The target, an SRPBCC domain-containing protein from Mesorhizobium: MDRKLVEPDVSDRPHDTRVERVMSASCQAIYRSFTTDWEGWFALEGALIADPVLNGQLFFVVEHEGKRHPHYGRFLTLEPDRKVELTWLTGTDGTQGAETVLSVDLEPRAGGCTLTLIHRGFYDQEHADHHGKSWEQILAGLDKRLTN

The starting design, a 94-residue minibinder: MTLEEKFREFINLLKRDAKEKIAKEVGDFVEERLPKIVASGKLDYYENMIVLLEKQLEHAKEKGSVSEENYELLKKSLEELKEAYERLKREAEQ

The two are predicted to dock like this:
């Protein structure tokens, strides 16, 4: 099957959120976490399909309060240790079935890595802001996991 | 058989014959998304779901979660699905 890289059109969903965090973890460790190593910090163990190549598939499940929340994406940009961009599609409590775009930029720093996350393509700012707040907590947890 | 019916046929076999929970989760996800894909008419949406289903079948094979006999039946159903998609793609490009 011949696949073309198709960038998502988010022009009718212009809401976004931006999170910046100075991480104690290395850019390499964070890059791996957003490409191959989703299990343990975001994805349930054994509930991951990840093919980190251009237009490759990402699928995983998060379990919360007895409910399973599938997450689907395609990798759009892969710059080792510097940038991961992927689509991010979840259900009603997340992206409402919309194909959003998650961009993670990594800048090396002495003793760590500056991470800038932009999540765009939301139908409304409330959902974008909610995701931003969630990402802040998720990234803090990731940093703790990667440095402990 | 329509492309949508071919999707459902493969998904039903996958959920029945691959003995791991992620196969059910992937199958349910694609099935739930089919009406939106059909309404969109976007070929890449169809293709992306076929690729996801194929990756799941290969994942189940690698984990030993599907019998050799059932894997071959699933591969045949998947090839029919791909053929149905390729026909739709050719017609859309004329």
């Amino acid at each position: 099957m011949d696949r073309k890289l198709v960038e998502p059109d988010v022009s009718d969903r212009p809401h976004d959120t931006r999170v910046e965090r100075v991480m104690s973890a290395s850019c390499q460790a964070i890059y791996r976490s957003f490409t191959t190593d989703w299990e343990g910090w975001f994805a349930l163990e054994g509930a991951l399909i990840a093919d980190p190549v251009l237009n490759g598939q990402l699928f995983f499940v998060v379990e919360h309060e007895g409910k399973r929340h599938p997450h689907y994406g395609r990798f759009l940009t892969l710059e080792p240790d510097r940038k991961v961009e992927l689509t991010w599609l979840t259900g009603t409590d997340g992206t409402q079935g919309a194909e959003t775009v998650l961009s993670v930029d990594l800048e090396p720093r002495a003793g760590g890595c500056t991470l800038t996350l932009i999540h765009r393509g939301f139908y409304d700012q409330e959902h974008a802001d909610h995701h931003g707040k969630s990402w802040e907590q998720i990234l803090a947890g990731l940093d703790k996991r990667l440095t402990n | 058989m329509t492309l949508e019916e071919k999707f459902r046929e493969f998904i039903n076999l996958l959920k029945r014959d691959a003995k791991e929970k992620i196969a059910k989760e992937v199958g349910d996800f694609v099935e739930e998304r089919l009406p939106k894909i059909v309404a969109s008419g976007k070929l890449d949406y169809y293709e992306n779901m076929i690729v996801l289903l194929e990756k799941q079948l290969e994942h189940a094979k690698e984990k030993g979660s599907v019998s050799e006999e059932n894997y071959e039946l699933l591969k045949k159903s998947l090839e029919e699905l791909k053929e149905a998609y390729e026909r739709l793609k050719r017609e859309a490009e004329q």

The site lay mainly on the target's strands, where Ile49, Phe59, Pro70, Tyr72 and Leu89 offered nonpolar surface alongside the charged Asp51 and Arg68. The binder met it chiefly with its second and third helices. Every structure and outcome here was a computed prediction, not a laboratory measurement. Each step altered the binder and was compared with the reference, the best design up to that point.

## Step 1: Positions 26, 45 and 47

The binder received serine in place of Val26, leucine in place of Tyr45 and aspartate in place of Glu47. Val26 had rested on the target's Phe59, Tyr45 had grazed its Glu99, and Glu47 had lain against its Met1 and Arg3. Bearing these substitutions, the binder was predicted to bind far less strongly. No reliable pose emerged. Polar serine may have been a poor partner for the phenyl ring, but the three effects could not be separated.

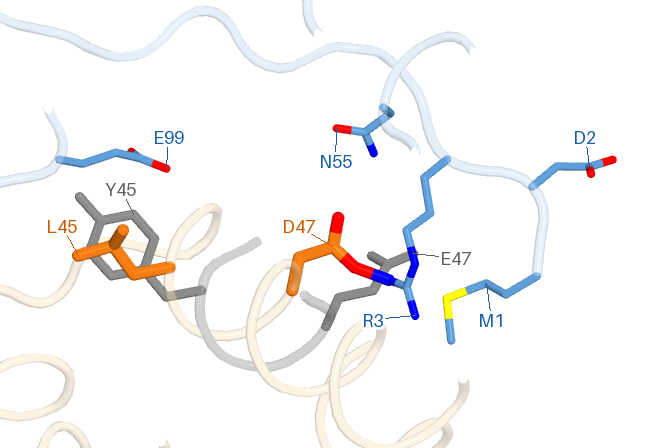
Aspartate in place of Glu47 and leucine in place of Tyr45 near the target's Met1, Arg3 and Glu99, with old side chains gray, new ones orange and target residues blue. Only one of the repeated predictions is pictured each time, with dashes for its possible hydrogen bonds; only those that persist from model to model count as bonds in the text.

## Step 2: Positions 44, 45 and 52

Asparagine replaced Asp44, histidine Tyr45, and valine Leu52. The first two had only brushed the target's Val6 and Glu99, whereas Leu52 had packed against its Phe59 and Tyr72. The set amounted to a large downgrade in predicted binding, and the binder could not be placed with confidence. Valine, shorter and less suited to a helix, was a plausible but unproven cause.

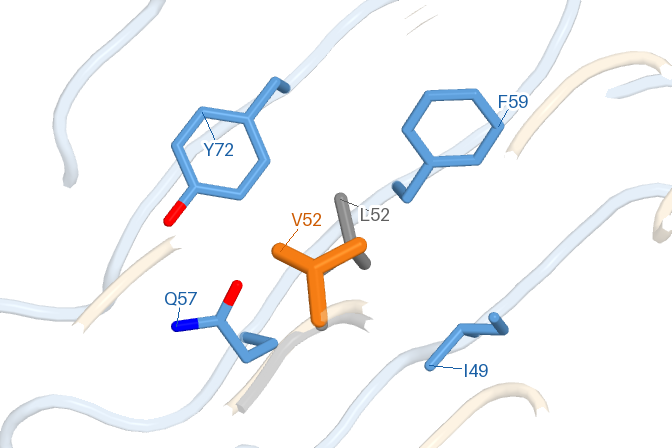
Valine in place of Leu52, laid onto the reference pose, with the target's Phe59 and Tyr72.

## Step 3: Positions 29, 47 and 85

Leucine replaced Phe29, aspartate Glu47, and phenylalanine Tyr85. Phe29 had spanned the target's Phe59, Pro70, Tyr72 and Leu89; Glu47 had touched its Met1 and Arg3, and Tyr85 its Met1. What this produced was much weaker predicted binding, with no dependable pose. Leucine may have covered the patch less fully than a flat ring, though it was not tested alone.

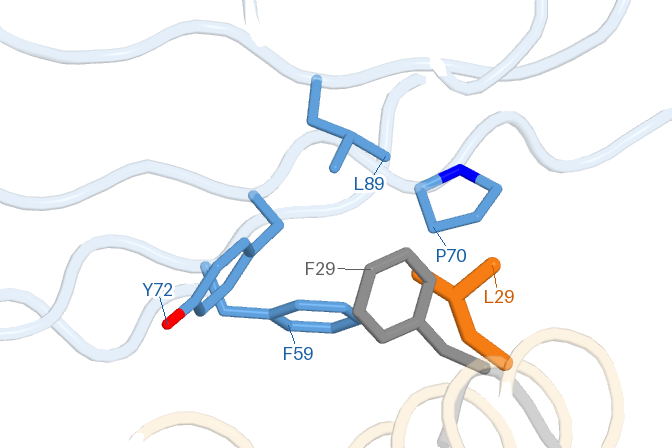
Leucine in place of Phe29, laid onto the reference pose, with the target's Phe59, Pro70, Tyr72 and Leu89.

## Step 4: Position 29

Threonine in place of Phe29 was the sole substitution, at the same aromatic-rich patch. With it, engagement with the target was expected to be severely impaired, and the pose became uncertain. A small, partly polar side chain probably could not replace the broad nonpolar contact of the ring.

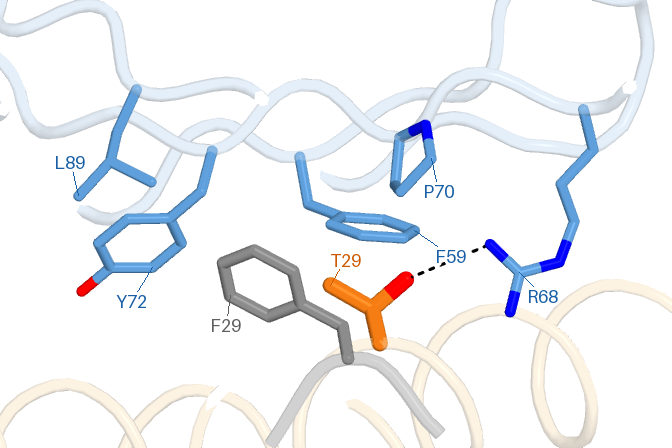
Threonine in place of Phe29, with the target's Phe59, Pro70, Tyr72 and Leu89.

## Step 5: Positions 26, 33 and 85

Isoleucine replaced Val26, proline Arg33, and arginine Tyr85. Val26 and Tyr85 had touched the target's Phe59 and Met1, respectively; Arg33 had lain on its Leu89 and hydrogen-bonded to its Gly97 backbone. So altered, the binder was predicted to bind far less strongly and had no trustworthy pose. Proline, lacking a backbone amide hydrogen, may have distorted the second helix, although the other substitutions could have contributed.

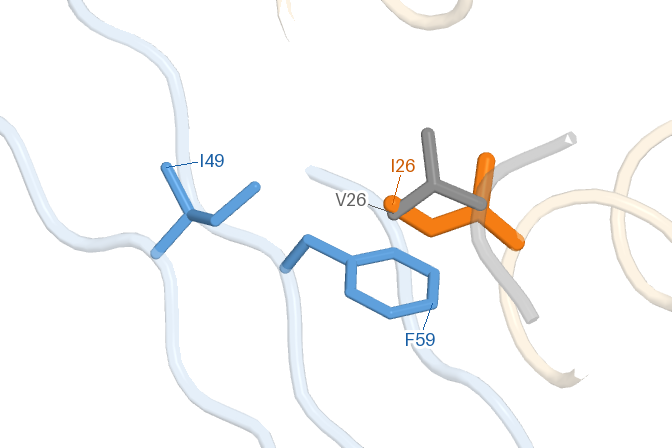
Isoleucine in place of Val26, with the target's Ile49 and Phe59.

## Step 6: Positions 49 and 91

Phenylalanine replaced Met49, which had packed on the target's Tyr72, and lysine replaced Glu91, which had no persistent target contact. The pair proved an upgrade to predicted binding and became the reference. Phe49 kept the Tyr72 contact, Lys91 stayed off the interface, and the binder's Tyr45 gained a hydrogen bond to the target's Glu99. Ring-to-ring packing was a reasonable explanation, but a contribution from the charge reversal could not be excluded.

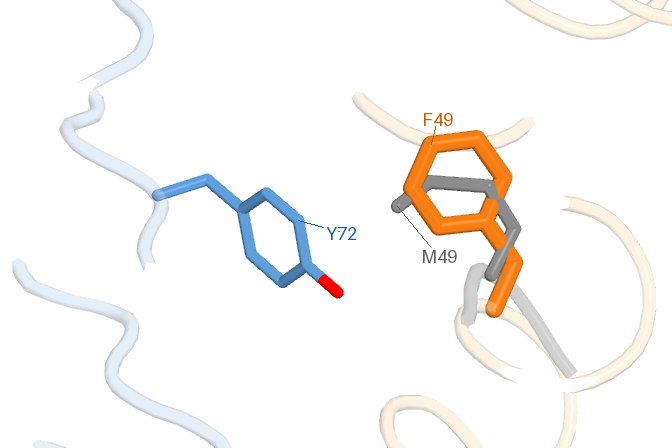
Phenylalanine in place of Met49, with the target's Tyr72.

## Step 7: Position 48

Histidine replaced Asn48, which had hydrogen-bonded to the target's Arg3 and leaned on its Arg74. The result was weaker predicted binding. His48 retained the Arg74 contact but lost the hydrogen bond, while the binder's Lys55 gained packing on the target's Asp51. The bulkier ring probably suited this polar spot less well than the compact amide.

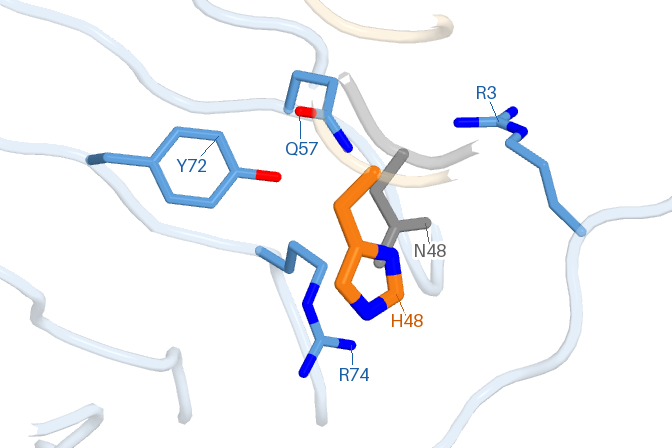
Histidine in place of Asn48, with the target's Arg3 and Arg74.

## Step 8: Positions 22, 48 and 86

Aspartate replaced Ile22, histidine Asn48, and tryptophan Glu86. Ile22 had nestled against the target's Ala47, Leu48, Ile49 and Phe59, Asn48 had met its Arg3 and Arg74, and Glu86 had skimmed its Met1. Once the binder took on all three, its modelled engagement was greatly impaired. Asp22 reached only Ala47, His48 again lacked the hydrogen bond, and Trp86 made no lasting contact. The loss exceeded that from histidine alone, plausibly because a carboxylate now faced nonpolar surface.

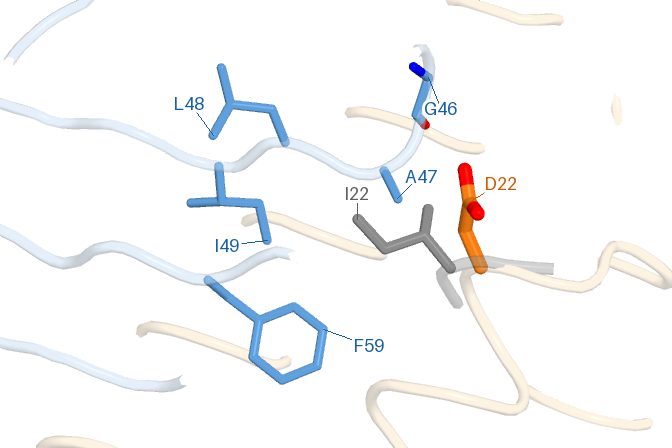
Aspartate in place of Ile22, with the target's Ala47, Leu48, Ile49 and Phe59.

## Step 9: Positions 52 and 55

Alanine replaced Leu52, which had contacted the target's Gln57, Phe59 and Tyr72, and glutamine replaced Lys55, which had formed a salt bridge with its Asp51. Carrying both, the binder was predicted to bind much less strongly, and no convincing pose was found. Lost nonpolar bulk, lost charge pairing or both may have been responsible.

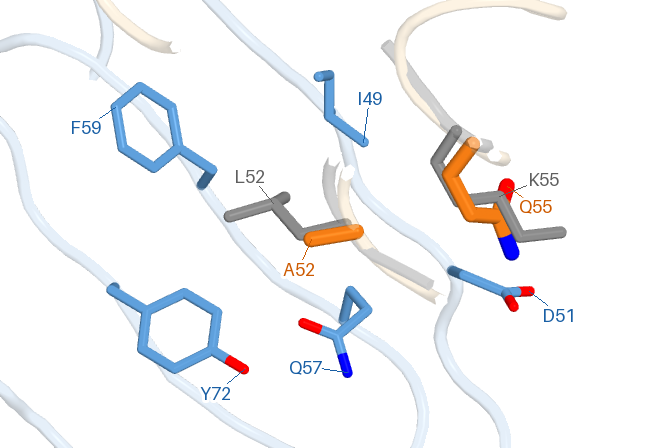
Alanine in place of Leu52 and glutamine in place of Lys55, laid onto the reference pose, with the target's Asp51, Gln57, Phe59 and Tyr72.

## Step 10: Position 22

Leucine replaced Ile22, in its seat against the target's Ala47, Leu48, Ile49 and Phe59. This counted as roughly neutral for predicted binding, and the reference kept isoleucine. Leu22 held all those contacts except Leu48, suggesting that nonpolar bulk mattered more here than exact branching.

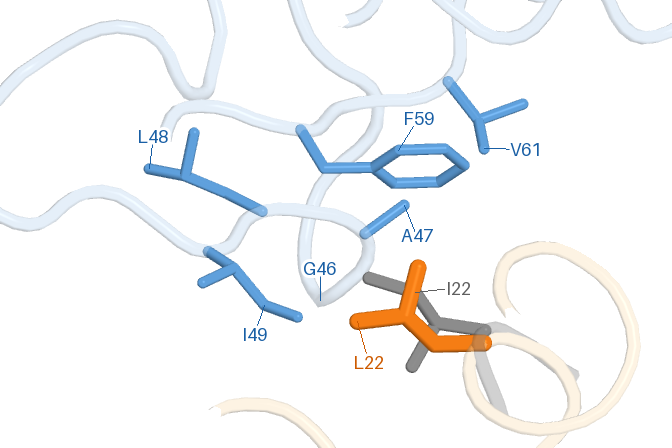
Leucine in place of Ile22, with the target's Ala47, Leu48, Ile49 and Phe59.

## Step 11: Position 25

Aspartate replaced Glu25, which had packed on the target's Phe59 and Val61 and formed a salt bridge with its Arg68. What this produced was tighter predicted binding, and a new reference. Asp25 kept the same partners, while the binder's Leu52 lost touch with the target's Gln57, so the contacts did not explain the gain. A shorter side chain may have paid less to be held in the salt bridge.

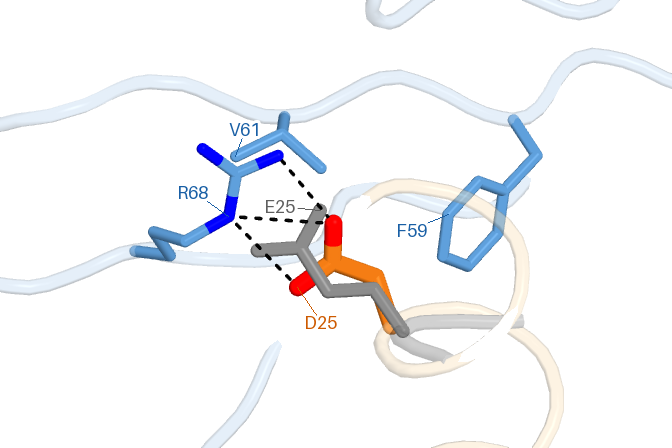
Aspartate in place of Glu25, with the target's Phe59, Val61 and Arg68.

## Step 12: Position 51

Glutamate replaced Val51, which had touched the target's Arg3 and Gln57. With this substitution, engagement was expected to be impaired. Glu51 still met Gln57 but sat near the target's Asp51, and peripheral contacts with the target's Met1, Arg3 and Arg74 disappeared. Repulsion between the carboxylates was the likely cause.

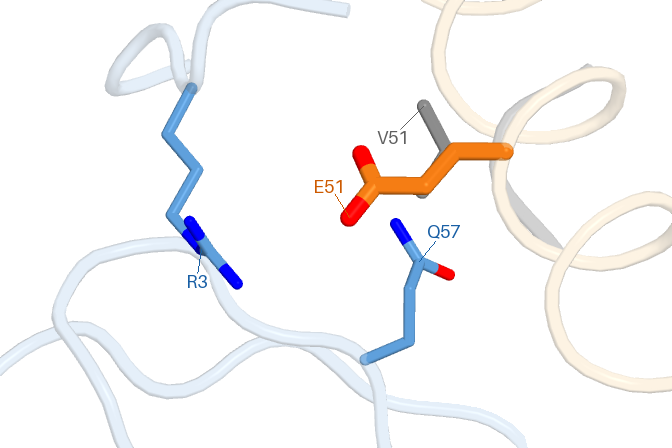
Glutamate in place of Val51, with the target's Arg3 and Gln57.

## Step 13: Positions 44, 51 and 56

Histidine replaced Asp44, leucine Val51, and methionine Gln56. Asp44 had grazed the target's Val6, Val51 had met its Arg3 and Gln57, and Gln56 had rested on its Ile49. Bearing these substitutions, the binder was predicted to bind more strongly and became the reference. His44 packed on Val6, Leu51 on Gln57 and Met56 on Ile49. The binder's Asn48 switched its hydrogen bond from the target's Arg3 to its Asn55. Better matching of nonpolar surfaces may have helped, but no single substitution could be credited.

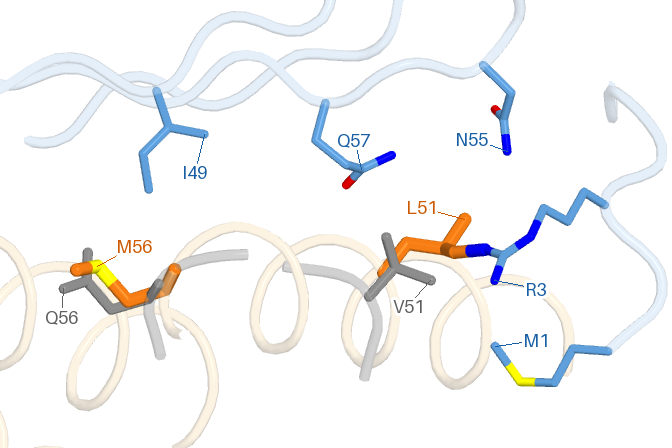
Leucine in place of Val51 and methionine in place of Gln56, with the target's Arg3, Ile49, Asn55 and Gln57.

## Step 14: Position 51

Asparagine replaced Leu51, which had lain against the target's Gln57. The substitution was about neutral for predicted binding, and leucine was retained. Asn51 kept the contact. The binder's Asn48 lost its bond to the target's Asn55, while backbone hydrogen bonds arose from Asn48 and Leu52 to the target's Tyr72 and Gln57, respectively. The position apparently tolerated polarity without negative charge.

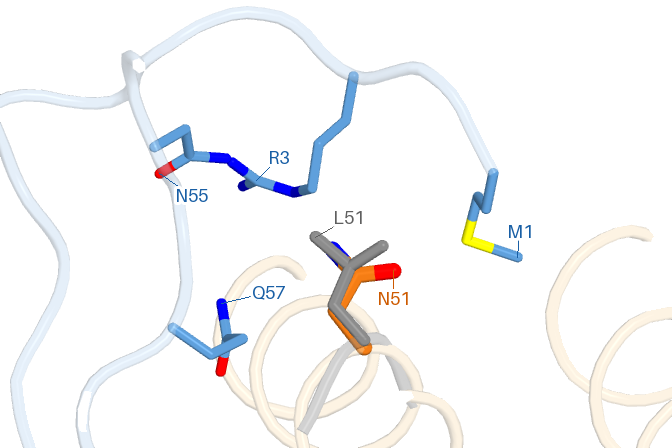
Asparagine in place of Leu51, with the target's Asn55 and Gln57.

## Step 15: Positions 25 and 33

Glutamate replaced Asp25, which by then both packed and paired with the target's Arg68, besides touching its Phe59 and Val61. Glutamine replaced Arg33, which had lain on the target's Leu89. The pair produced weaker predicted binding. Glu25 kept the salt bridge but no longer packed on Arg68, Gln33 scarcely reached Leu89, and the binder's Tyr45 and Asn48 lost their hydrogen bonds to the target's Glu99 and Asn55. This agreed with the earlier preference for aspartate, though glutamine may have shared responsibility.

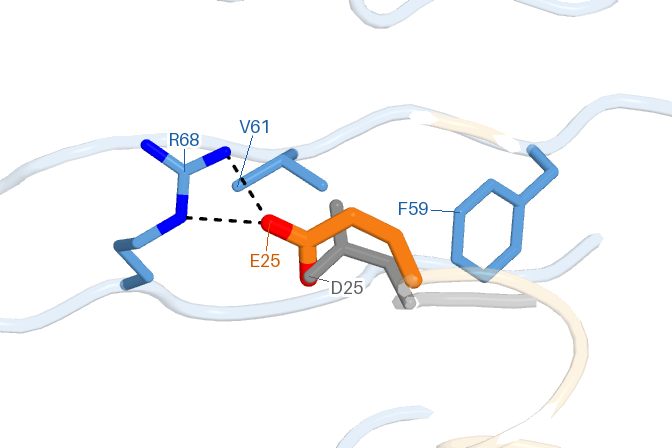
Glutamate in place of Asp25, with the target's Phe59, Val61 and Arg68.

## The resulting design

The best design overall came from step 13: MTLEEKFREFINLLKRDAKEKIAKDVGDFVEERLPKIVASGKLHYYENFILLLEKMLEHAKEKGSVSEENYELLKKSLEELKEAYERLKRKAEQ

It carried Asp25, His44, Phe49, Leu51, Met56 and Lys91. Its interface was modelled with confidence, and its predicted binding far exceeded that of the start.

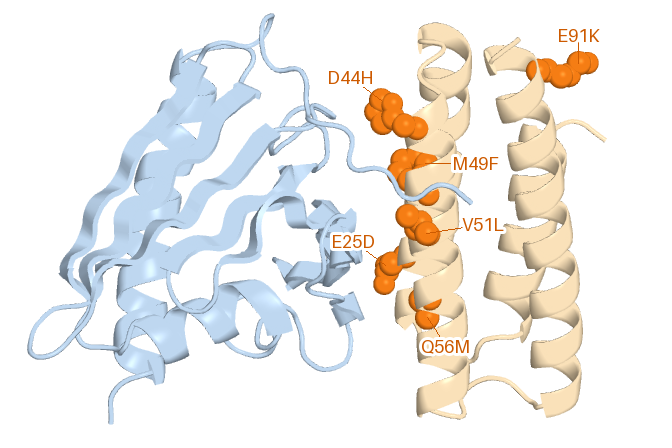
The final complex, with the target pale blue, the binder pale orange and side chains that differ from the start as orange spheres.

## What the target asked of a binder

The predictions favored a nonpolar core around the target's Phe59 and Tyr72: an aromatic ring at binder position 29, isoleucine or leucine at 22 and, on evidence from combined substitutions only, Val26, Phe49 and Leu52. Met56, covering the target's Ile49, and His44, on its Val6, likewise arrived only in combination.

Around that core they favored complementary charges, with aspartate rather than glutamate at 25 facing the target's Arg68, and probably Lys55 facing its Asp51. Asparagine was preferred to histidine at 48, and position 51 accepted leucine or asparagine. They disfavored a small polar residue at 29 and a negative charge at 51. Less directly, they also warned against a charge at 22, a shorter side chain at 52 and proline at 33.